Designing an antibody Fv against CbpM

The target is the chaperone modulator CbpM from Flavobacteriaceae, possibly a single domain of it: MERTDLIPVKLVCKHYKVPVAFINRLKEFQLIELKAYKGTFFIHNKELIKVEKIVRLHYDLDINIEGIDAIYNLLEQVYALRQEIRMLHNRLRLYEDL

The starting Fv, numbered sequentially along its heavy (H:) and light (L:) chains, is: VH: EVQLVESGGGVVQPGRSLRLSCAASGFTVSSYDMHWVRQAPGKGPEWVAVILTFAGRKHSADSVKGRFTISRDNSFNTLYLQMNSLGPEDTAVYYCARESPYDFREYRGSYIEFWGQGTLVTVSS VL: QSVLTQPPSVSGAPGQRVTISCTGSSSVNLGDNDVHWYQQLPGRAPKLLIFDDNKRPSGVPDRFSGSKSGTSASLAITGLQTEDEAYYYCQSDDDDTVDPVFGGGTKVTVL

A model of the two together, with the target as the first chain:
Amino acid sequence: MERTDLIPVKLVCKHYKVPVAFINRLKEFQLIELKAYKGTFFIHNKELIKVEKIVRLHYDLDINIEGIDAIYNLLEQVYALRQEIRMLHNRLRLYEDL
Amino acid sequence: EVQLVESGGGVVQPGRSLRLSCAASGFTVSSYDMHWVRQAPGKGPEWVAVILTFAGRKHSADSVKGRFTISRDNSFNTLYLQMNSLGPEDTAVYYCARESPYDFREYRGSYIEFWGQGTLVTVSS
Amino acid sequence: QSVLTQPPSVSGAPGQRVTISCTGSSSVNLGDNDVHWYQQLPGRAPKLLIFDDNKRPSGVPDRFSGSKSGTSASLAITGLQTEDEAYYYCQSDDDDTVDPVFGGGTKVTVL
């Protein structure tokens, strides 16, 4: 049951046809997390969408991993600002409904 | 029934080009990772190239990189191998092959499940 | 030559057991990679015989079995029959690129 949420790194590499060293570089930059289990490394299923996007940025658009790290830092900032805007809009609606 | 039928092999001179075709039936070629694998006379198989379901991403062995290009035509359910700058070392039977589907939940996939009958390419002067 | 090492030939009489070894290299650790086996009858294409170390596809007799220990894999054929005379290839993946890699093959001769 729990193992269905964890995917072996080797299987992810085969599916996207990327070397294991590439996944290790993503871990080094803290772009993904790896879990160790019985001497093998795994990626949580929830991170597959991020891996897909990173593969396209790197191999299709020729963005190096340092650039991808910068992109994700900026995306995190955008997400945080959008959440802040949403919270502010919710507070304003309380006053408008009165 | 899964069938893979290669064609386009023959005798060619060094430096020439050749295009192999693989007609697939019993499945949709774009739904599977598809491979070309070759086997020189008296030797074991050698993987040549793959085209993935993921974004149509292509990858080839270092021995053929820059010379061979895998492709597919979904309208005709056909896989291709364009071979340029052929040399004697490329003499082999070329097989079209289908990889098993991935199932991350069961850790299934990533082995070559079906092979075609092969087509012989001979490079000689 | 081949990244995976197999004996060039093995032989046995009908009814006997034969085994075929497959060992990895510095670039292919069979302990970390699944091993698959293919049978190639004379003049025919390879056919999947064993996948994921020890699993048989539908239609493959149970006298064919695979095993793996450490960095070595083995295919066993029990109850050897004349129609088993063929070449047998192991296949695994490169440790880094994950490209498929094959053994050089083992000819099984039925005496």
């Amino acid at each position: 049951m729990e193992r269905t949420d964890l995917i072996p790194v080797k299987l992810v590499c085969k599916h996207y046809k990327v070397p294991v060293a590439f996944i290790n570089r993503l871990k080094e930059f803290q772009l993904i997390e790896l879990k160790a289990y019985k001497g093998t490394f795994f990626i949580h299923n929830k991170e597959l969408i991020k891996v897909e996007k990173i593969v396209r940025l790197h191999y299709d658009l020729d963005i190096n991993i340092e650039g991808i790290d910068a992109i994700y830092n900026l995306l995190e900032q955008v997400y945080a600002l959008r959440q802040e805007i949403r919270m502010l809009h919710n507070r304003l609606r309380l006053y408008e409904d009165l | 029934e899964v069938q893979l039928v290669e064609s386009g092999g023959g005798v060619v001179q060094p430096g020439r080009s050749l295009r192999l075709s693989c007609a697939a039936s019993g499945f949709t070629v774009s739904s599977y990772d598809m491979h070309w694998v070759r086997q020189a006379p008296g030797k074991g198989p050698e993987w040549v190239a793959v085209i993935l379901t993921f974004a149509g991403r292509k990858h080839s062995a270092d021995s053929v990189k820059g010379r061979f290009t895998i492709s597919r035509d979904n309208s005709f359910n056909t896989l291709y191998l364009q071979m340029n700058s052929l040399g004697p070392e490329d003499t082999a039977v070329y097989y079209c092959a289908r990889e098993s589907p991935y199932d991350f939940r069961e850790y299934r996939g990533s082995y070559i499940e079906f092979w075609g009958q092969g087509t012989l390419v001979t490079v000689s002067s | 030559q081949s990244v995976l090492t197999q004996p060039p030939s093995v032989s046995g009489a009908p009814g006997q057991r034969v085994t075929i070894s497959c060992t990895g290299s510095s670039s292919v650790n069979l302990g970390d990679n699944d091993v698959h086996w293919y049978q190639q009858l004379p003049g025919r294409a390879p056919k999947l015989l064993i996948f994921d170390d020890n699993k048989r596809p539908s239609g493959v007799p149970d006298r064919f079995s695979g095993s793996k220990s450490g960095t070595s894999a083995s295919l066993a054929i029990t109850g050897l029959q004349t129609e088993d005379e063929a070449y047998y290839y192991c296949q695994s993946d490169d440790d880094d690129t994950v490209d498929p890699v094959f053994g050089g093959g083992t000819k099984v001769t039925v005496l």

Every structure and binding outcome here is a computational prediction, and none comes from an assay.

Suppose we change D to L at position L:95. What happens to binding? It is predicted to decrease, so the starting design remains the incumbent, our best so far. The aspartate only grazes the target's K10 and V20 (target residues carry no prefix), yet with leucine the complex cannot be modelled reliably. Such faint contacts explain little, though a negative charge near K10 may help.

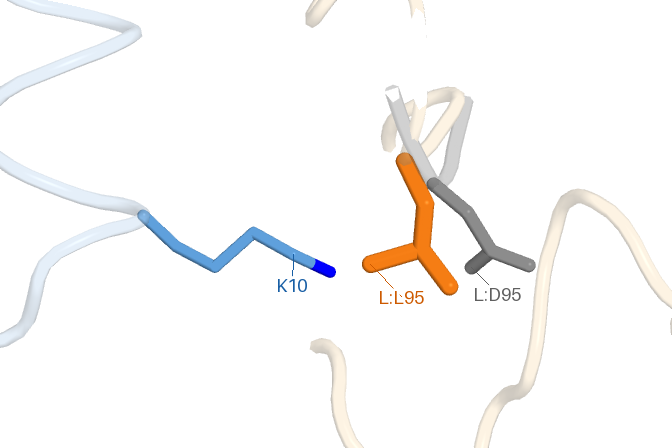
D to L at position L:95 near target K10, with the variant laid onto the earlier pose, the old side chain gray, the new one orange and the target blue. Each close-up shows one of several predicted models, with close polar atoms joined by dashes; the description keeps to bonds found in a majority of the models.

Does a variant with H to Q at position H:59 at least match the incumbent? Yes, it surpasses it in predicted binding and takes its place. Histidine and glutamine both rest against K17, so the contacts leave the gain unexplained.

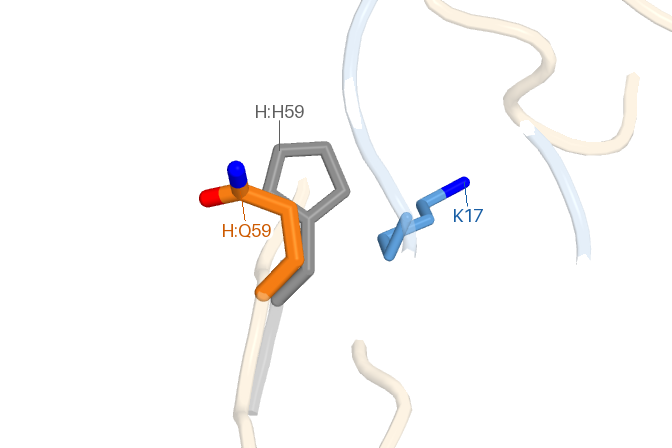
H to Q at position H:59, with target K17.

Good or bad for binding: L to A at position H:52 with F to L at position H:104? Good, by a large predicted margin, and both edits carry forward. The alanine gives up Y16 but still touches K17, while the leucine covers the same I7, L11, H15 and L48 as the ring did. Around K17, H:D33 gains a salt bridge and H:R57 packs in, as H:W47, H:Q59 and L:D99 let go. H:S110 also settles against K14. Smaller side chains may allow a closer fit, but neither edit can be credited alone.

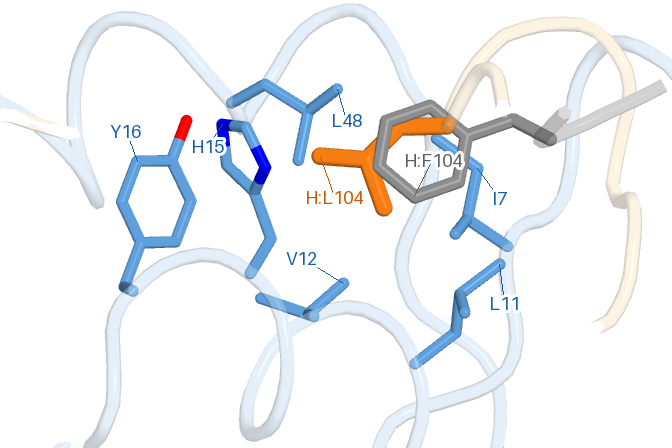
F to L at position H:104, with target I7, L11, H15 and L48.

Does R to K at position H:57, with N to S at position L:33, improve binding? No, predicted binding stays about the same, and the incumbent stays. The lysine lies against Y16 and K17 without the arginine's hydrogen bonds to their backbone, and the serine touches K10 where asparagine hydrogen-bonded to it. A new bond from H:S110 to K14 may compensate.

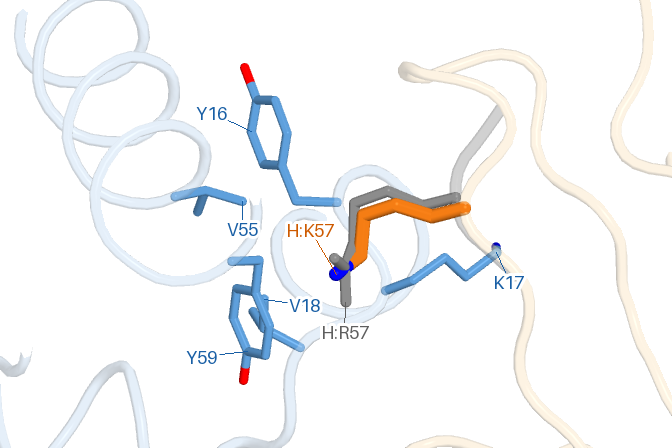
R to K at position H:57, with target Y16, K17 and Y59.

What happens with R to K at position H:57 alone? Predicted binding stays put, and the arginine is retained. Here the lysine keeps the bond to the K17 backbone and the packing on K17 and Y59, though it loses the bond to Y16. Either long, positive side chain seems to serve.

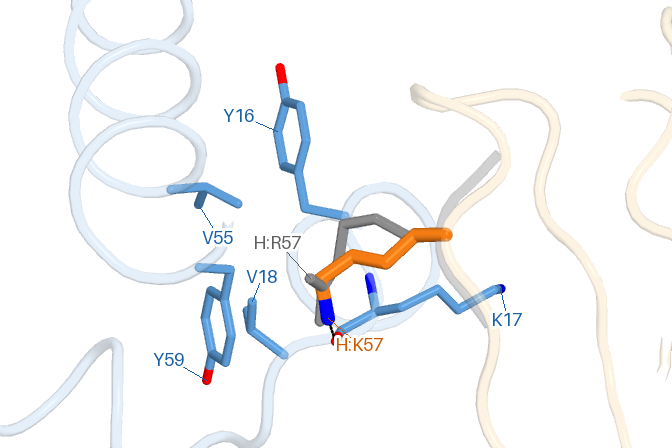
R to K at position H:57 on its own, with target Y16, K17 and Y59.

Can Y to D at position H:107 keep up with the incumbent? No, its predicted binding falls short. The tyrosine in this CDR-H3 position lies against R3 and P8, whereas aspartate hardly reaches R3. A negative charge near an arginine sounds attractive, but it apparently cannot replace a broad ring resting on proline.

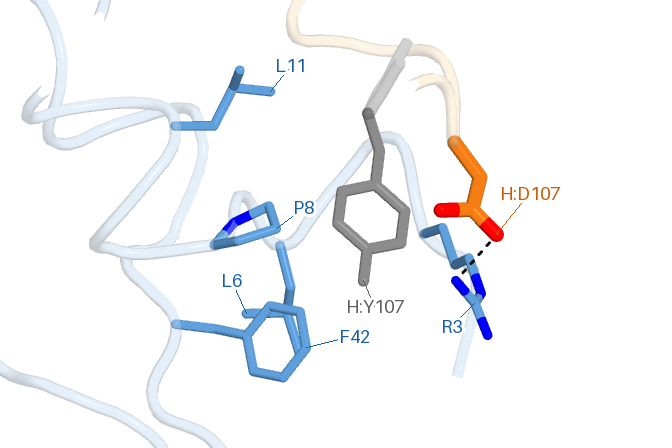
Y to D at position H:107, with target R3, L6 and P8.

Is it good or bad to combine F to P at position H:54, R to A at position H:57 and L to R at position H:104? Very bad, by prediction, and the edits are dropped. The proline touches H15 instead of Y16, E52, V55 and R56. The alanine loses the backbone bonds and Y59, and the new arginine keeps only L11 of the leucine's largely nonpolar patch. The pose shifts and the salt bridges rearrange. With so much changed, no single edit can be blamed.

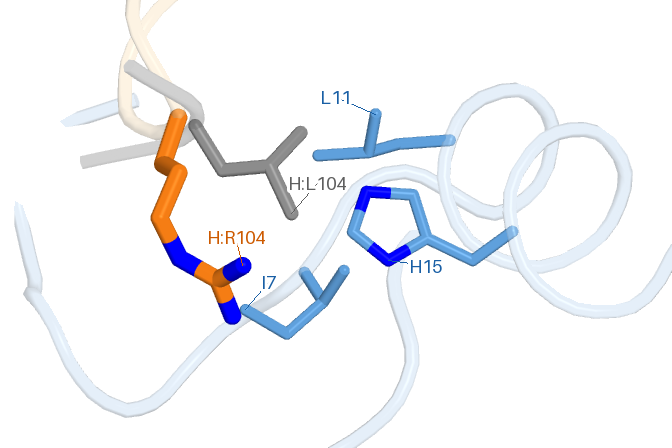
L to R at position H:104, with target I7, L11 and H15 and the old binder laid onto the new pose.

Does F to R at position H:54 make the Fv bind better? No, it is predicted to bind worse. The phenylalanine in CDR-H2 spans Y16, E52, V55 and R56. Arginine hydrogen-bonds to H15 and touches Y16 but leaves the rest, forming no salt bridge with E52. Backbone bonds from H:R57 to Y16 and L:D96 to V20 also go. This helical surface seems to prefer a flat ring.

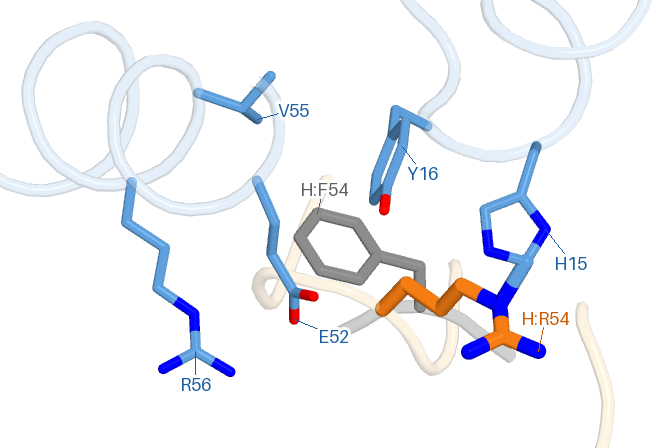
F to R at position H:54, with target H15, Y16, E52, V55 and R56.

Now take F to Y at position H:54. What does binding do? It is predicted to hold level, so the phenylalanine stays. Tyrosine keeps Y16 and E52 and trades V55 and R56 for H15. The ring probably does the work, with no net benefit from the hydroxyl.

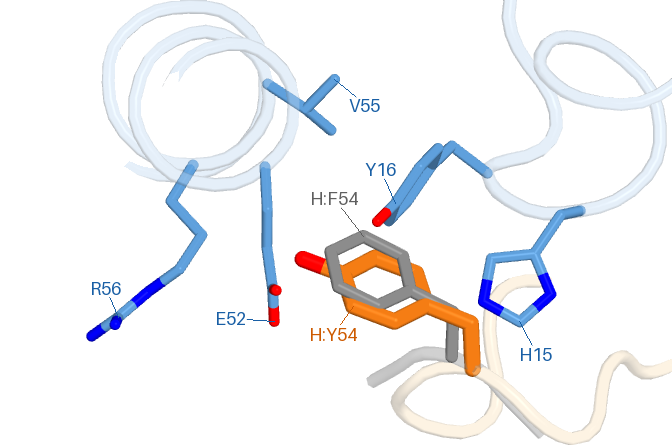
F to Y at position H:54, with target H15, Y16, E52, V55 and R56.

Does a variant with D to E at position H:33, F to Y at position H:54 and D to V at position L:95 clear the incumbent's bar? No, the prediction puts it far below. Glutamate preserves the salt bridge to K17, and tyrosine hydrogen-bonds to E52. Valine, however, cannot make the salt bridge that L:D95 forms with K10 in the incumbent. H:R57 also loses its bond to K17, and H:L104 leaves L11. Since the tyrosine was neutral alone, suspicion falls on the other edits, especially at L:95, where leucine also fared poorly.

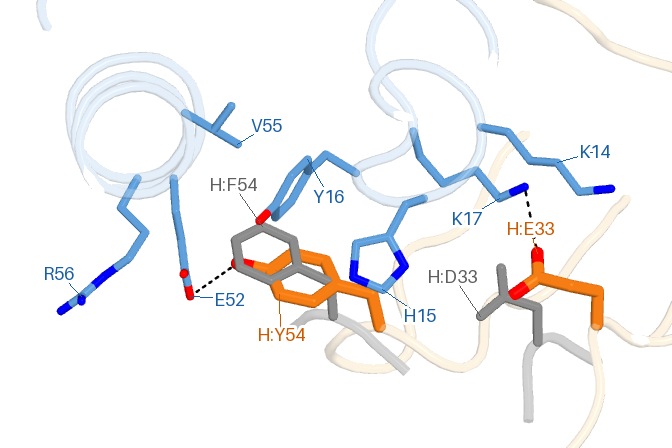
F to Y at position H:54 and D to E at position H:33, with target H15, Y16, K17 and E52.

Good or bad: F to Y at position H:54, Y to F at position H:107 and D to G at position L:93? Bad for predicted binding, so none is kept. H:Y54 sits as it did alone, and H:F107 holds P8 while exchanging R3 for F42. Glycine gives up both the packing and the salt bridge of L:D93 with K14. That is a plausible cause, although H:E99 picks up K14 and the missing hydroxyl at H:107 may matter too.

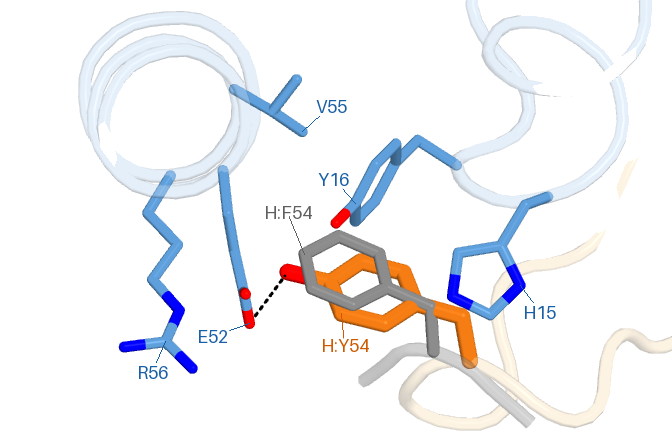
F to Y at position H:54 in this combination, with target H15, Y16 and E52.

Is binding improved by L to I at position H:104, D to I at position L:95 and D to F at position L:96? No, it is predicted to be far worse, with no dependable pose to inspect. In the incumbent, H:L104 covers its nonpolar patch, L:D95 pairs with K10, and L:D96 bonds to the backbone of V20 and A21. Hydrophobic side chains can supply neither the charge nor the hydrogen bonds of those CDR-L3 aspartates, which may explain the drop.

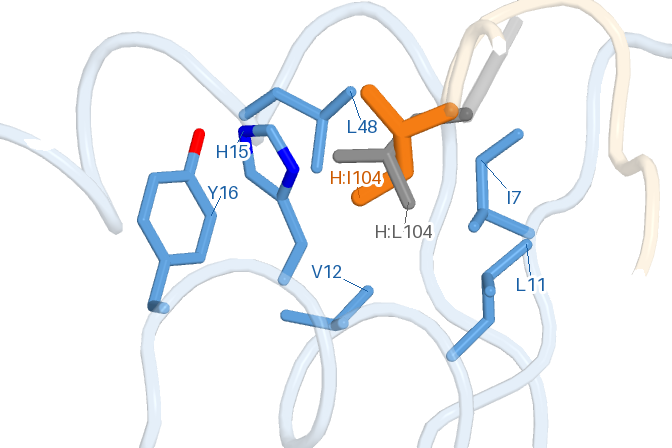
L to I at position H:104, with target I7, L11, H15 and L48.

What follows if we introduce V to D at position H:50 and R to N at position H:105? Predicted binding decreases, and the incumbent stands. The aspartate adds a salt bridge to K17, which valine simply leaned on. The asparagine brushes T4 and N45 much as the arginine did, without reaching I7. The contacts do not explain the loss, though burying another acid near H:D33 could cost more than the bridge returns.

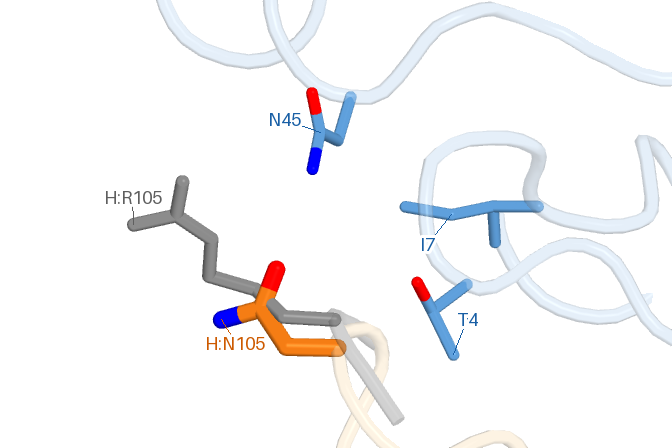
R to N at position H:105, with target T4, I7 and N45.

Is R to I at position H:57, with R to Y at position H:105, at least as good as the incumbent? No, predicted binding falls far short, and no trustworthy pose emerges. Unlike arginine or lysine, isoleucine has no side-chain donor for the backbone of Y16 and K17. That may be the trouble, but the edit at H:105, a position that only skims the target, cannot be excluded.

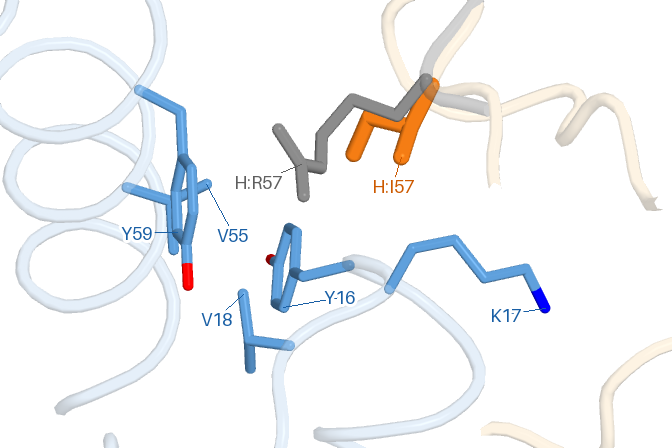
R to I at position H:57, with target Y16, K17 and Y59 and the variant laid onto the earlier pose.

Good or bad for binding: S to G at position H:110, D to E at position L:94 and V to N at position L:98? Good, the prediction says, and this variant becomes the incumbent. Glycine loses the serine's packing on K14 but keeps the backbone bond. Position L:94, previously without a steady contact, now bonds to K10 through its backbone, as does L:D95. Valine packed against K10, C13 and K14, whereas asparagine stays on K14 and hydrogen-bonds to the side chain and backbone of K10. H:Y102 also gains packing on K14 and a bond to K17. The richer polar network probably helps, though the credit belongs to the set.

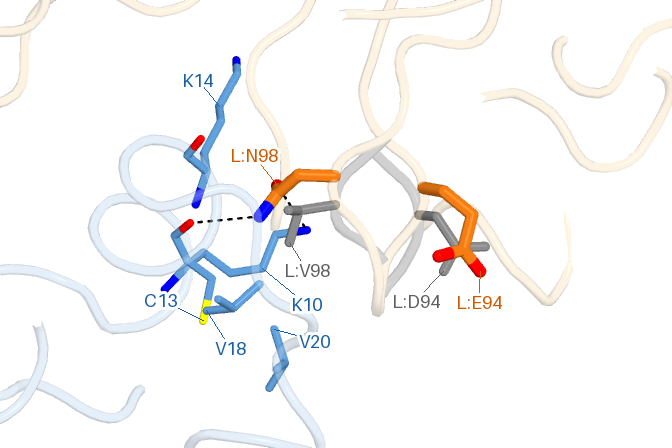
V to N at position L:98 and D to E at position L:94, with target K10, C13 and K14.

Does F to Y at position H:54, with D to Y at position L:93, strengthen binding? No, predicted binding is far weaker, and the complex has no reliable model. Tyrosine at H:54 was tolerated alone in the previous incumbent, which points toward L:93. As with glycine there, the charge that paired with K14 is gone, and a bulky ring may also crowd the site.

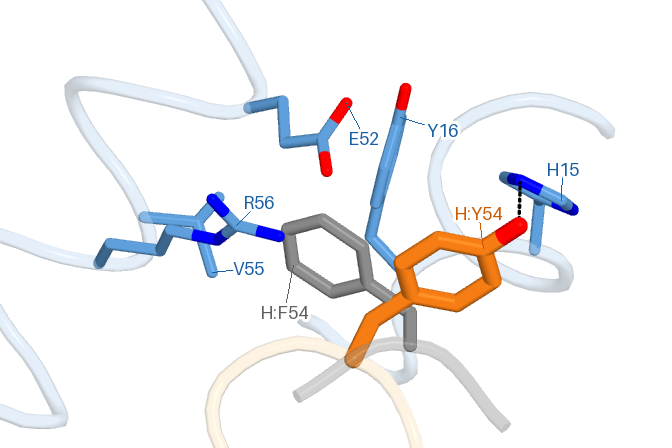
F to Y at position H:54, drawn with target Y16, E52, V55 and R56.

What happens with Y to F at position H:102, D to K at position L:32 and D to S at position L:96? Predicted binding decreases sharply, and the edits are set aside. Phenylalanine still packs on L11, K14 and H15 but loses the tyrosine's bonds to K17 and the K14 backbone. Serine keeps only the backbone-to-backbone bond with V20, losing P19 and the aspartate's side-chain bonds to V20 and A21. Position L:32 goes from grazing K10 to grazing G39 and T40, and H:R57 loosens its hold. Lost hydrogen bonds and added positive charge near a lysine-rich surface could all contribute.

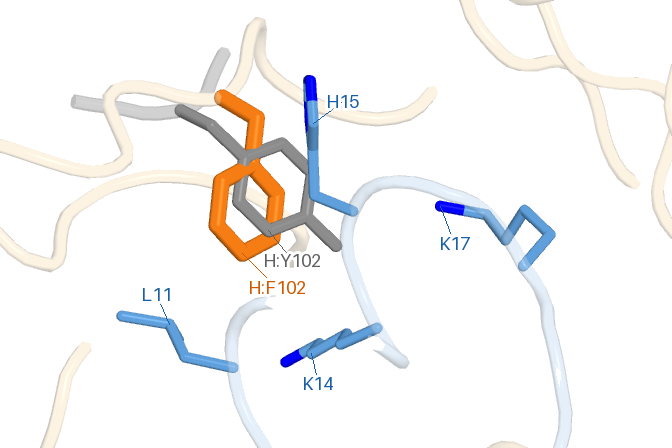
Y to F at position H:102, with target L11, K14, H15 and K17.

The best design overall therefore carries H:A52, H:Q59, H:L104, H:G110, L:E94 and L:N98. It is predicted to bind far better than the start, with a confidently modelled interface: VH: EVQLVESGGGVVQPGRSLRLSCAASGFTVSSYDMHWVRQAPGKGPEWVAVIATFAGRKQSADSVKGRFTISRDNSFNTLYLQMNSLGPEDTAVYYCARESPYDLREYRGGYIEFWGQGTLVTVSS VL: QSVLTQPPSVSGAPGQRVTISCTGSSSVNLGDNDVHWYQQLPGRAPKLLIFDDNKRPSGVPDRFSGSKSGTSASLAITGLQTEDEAYYYCQSDEDDTNDPVFGGGTKVTVL

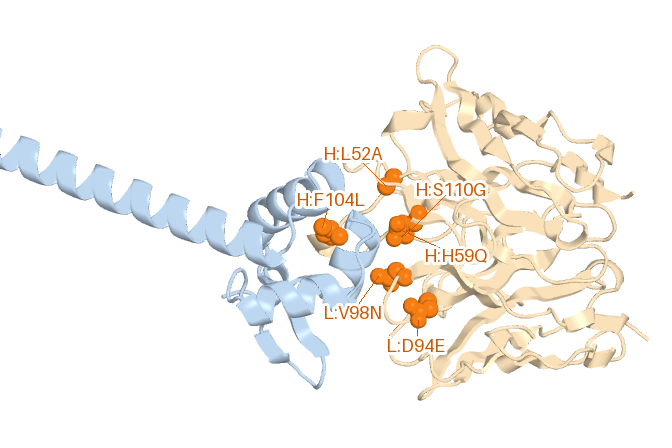
The whole final complex, with the target pale blue, the binder pale orange and the side chains that differ from the start as orange spheres.

So what does CbpM want from a binder? The predictions favor acidic and polar partners for its lysines K10, K14 and K17. H:D33 and H:E99 pair with K17, L:D93 pairs with K14, and L:N33, L:N98 and the backbone at L:94 and L:95 bond to K10. Exposed target backbone is met by a long donor at H:57, arginine or lysine, and by aspartate at L:96.

For packing, the predictions favor an aromatic ring at H:54 against Y16 and the E52 to R56 helix, leucine at H:104 on I7, L11 and H15, and a small residue at H:52. They favor tyrosine at H:102, where it both packs and hydrogen-bonds, and at H:107 over P8.

They disfavor arginine at H:54, aspartate at H:107 and leucine at L:95. On the less direct evidence of combined edits, also avoid removing the acids at L:93 and L:96 or the donor at H:57, and do not assume that an extra salt bridge will improve predicted binding.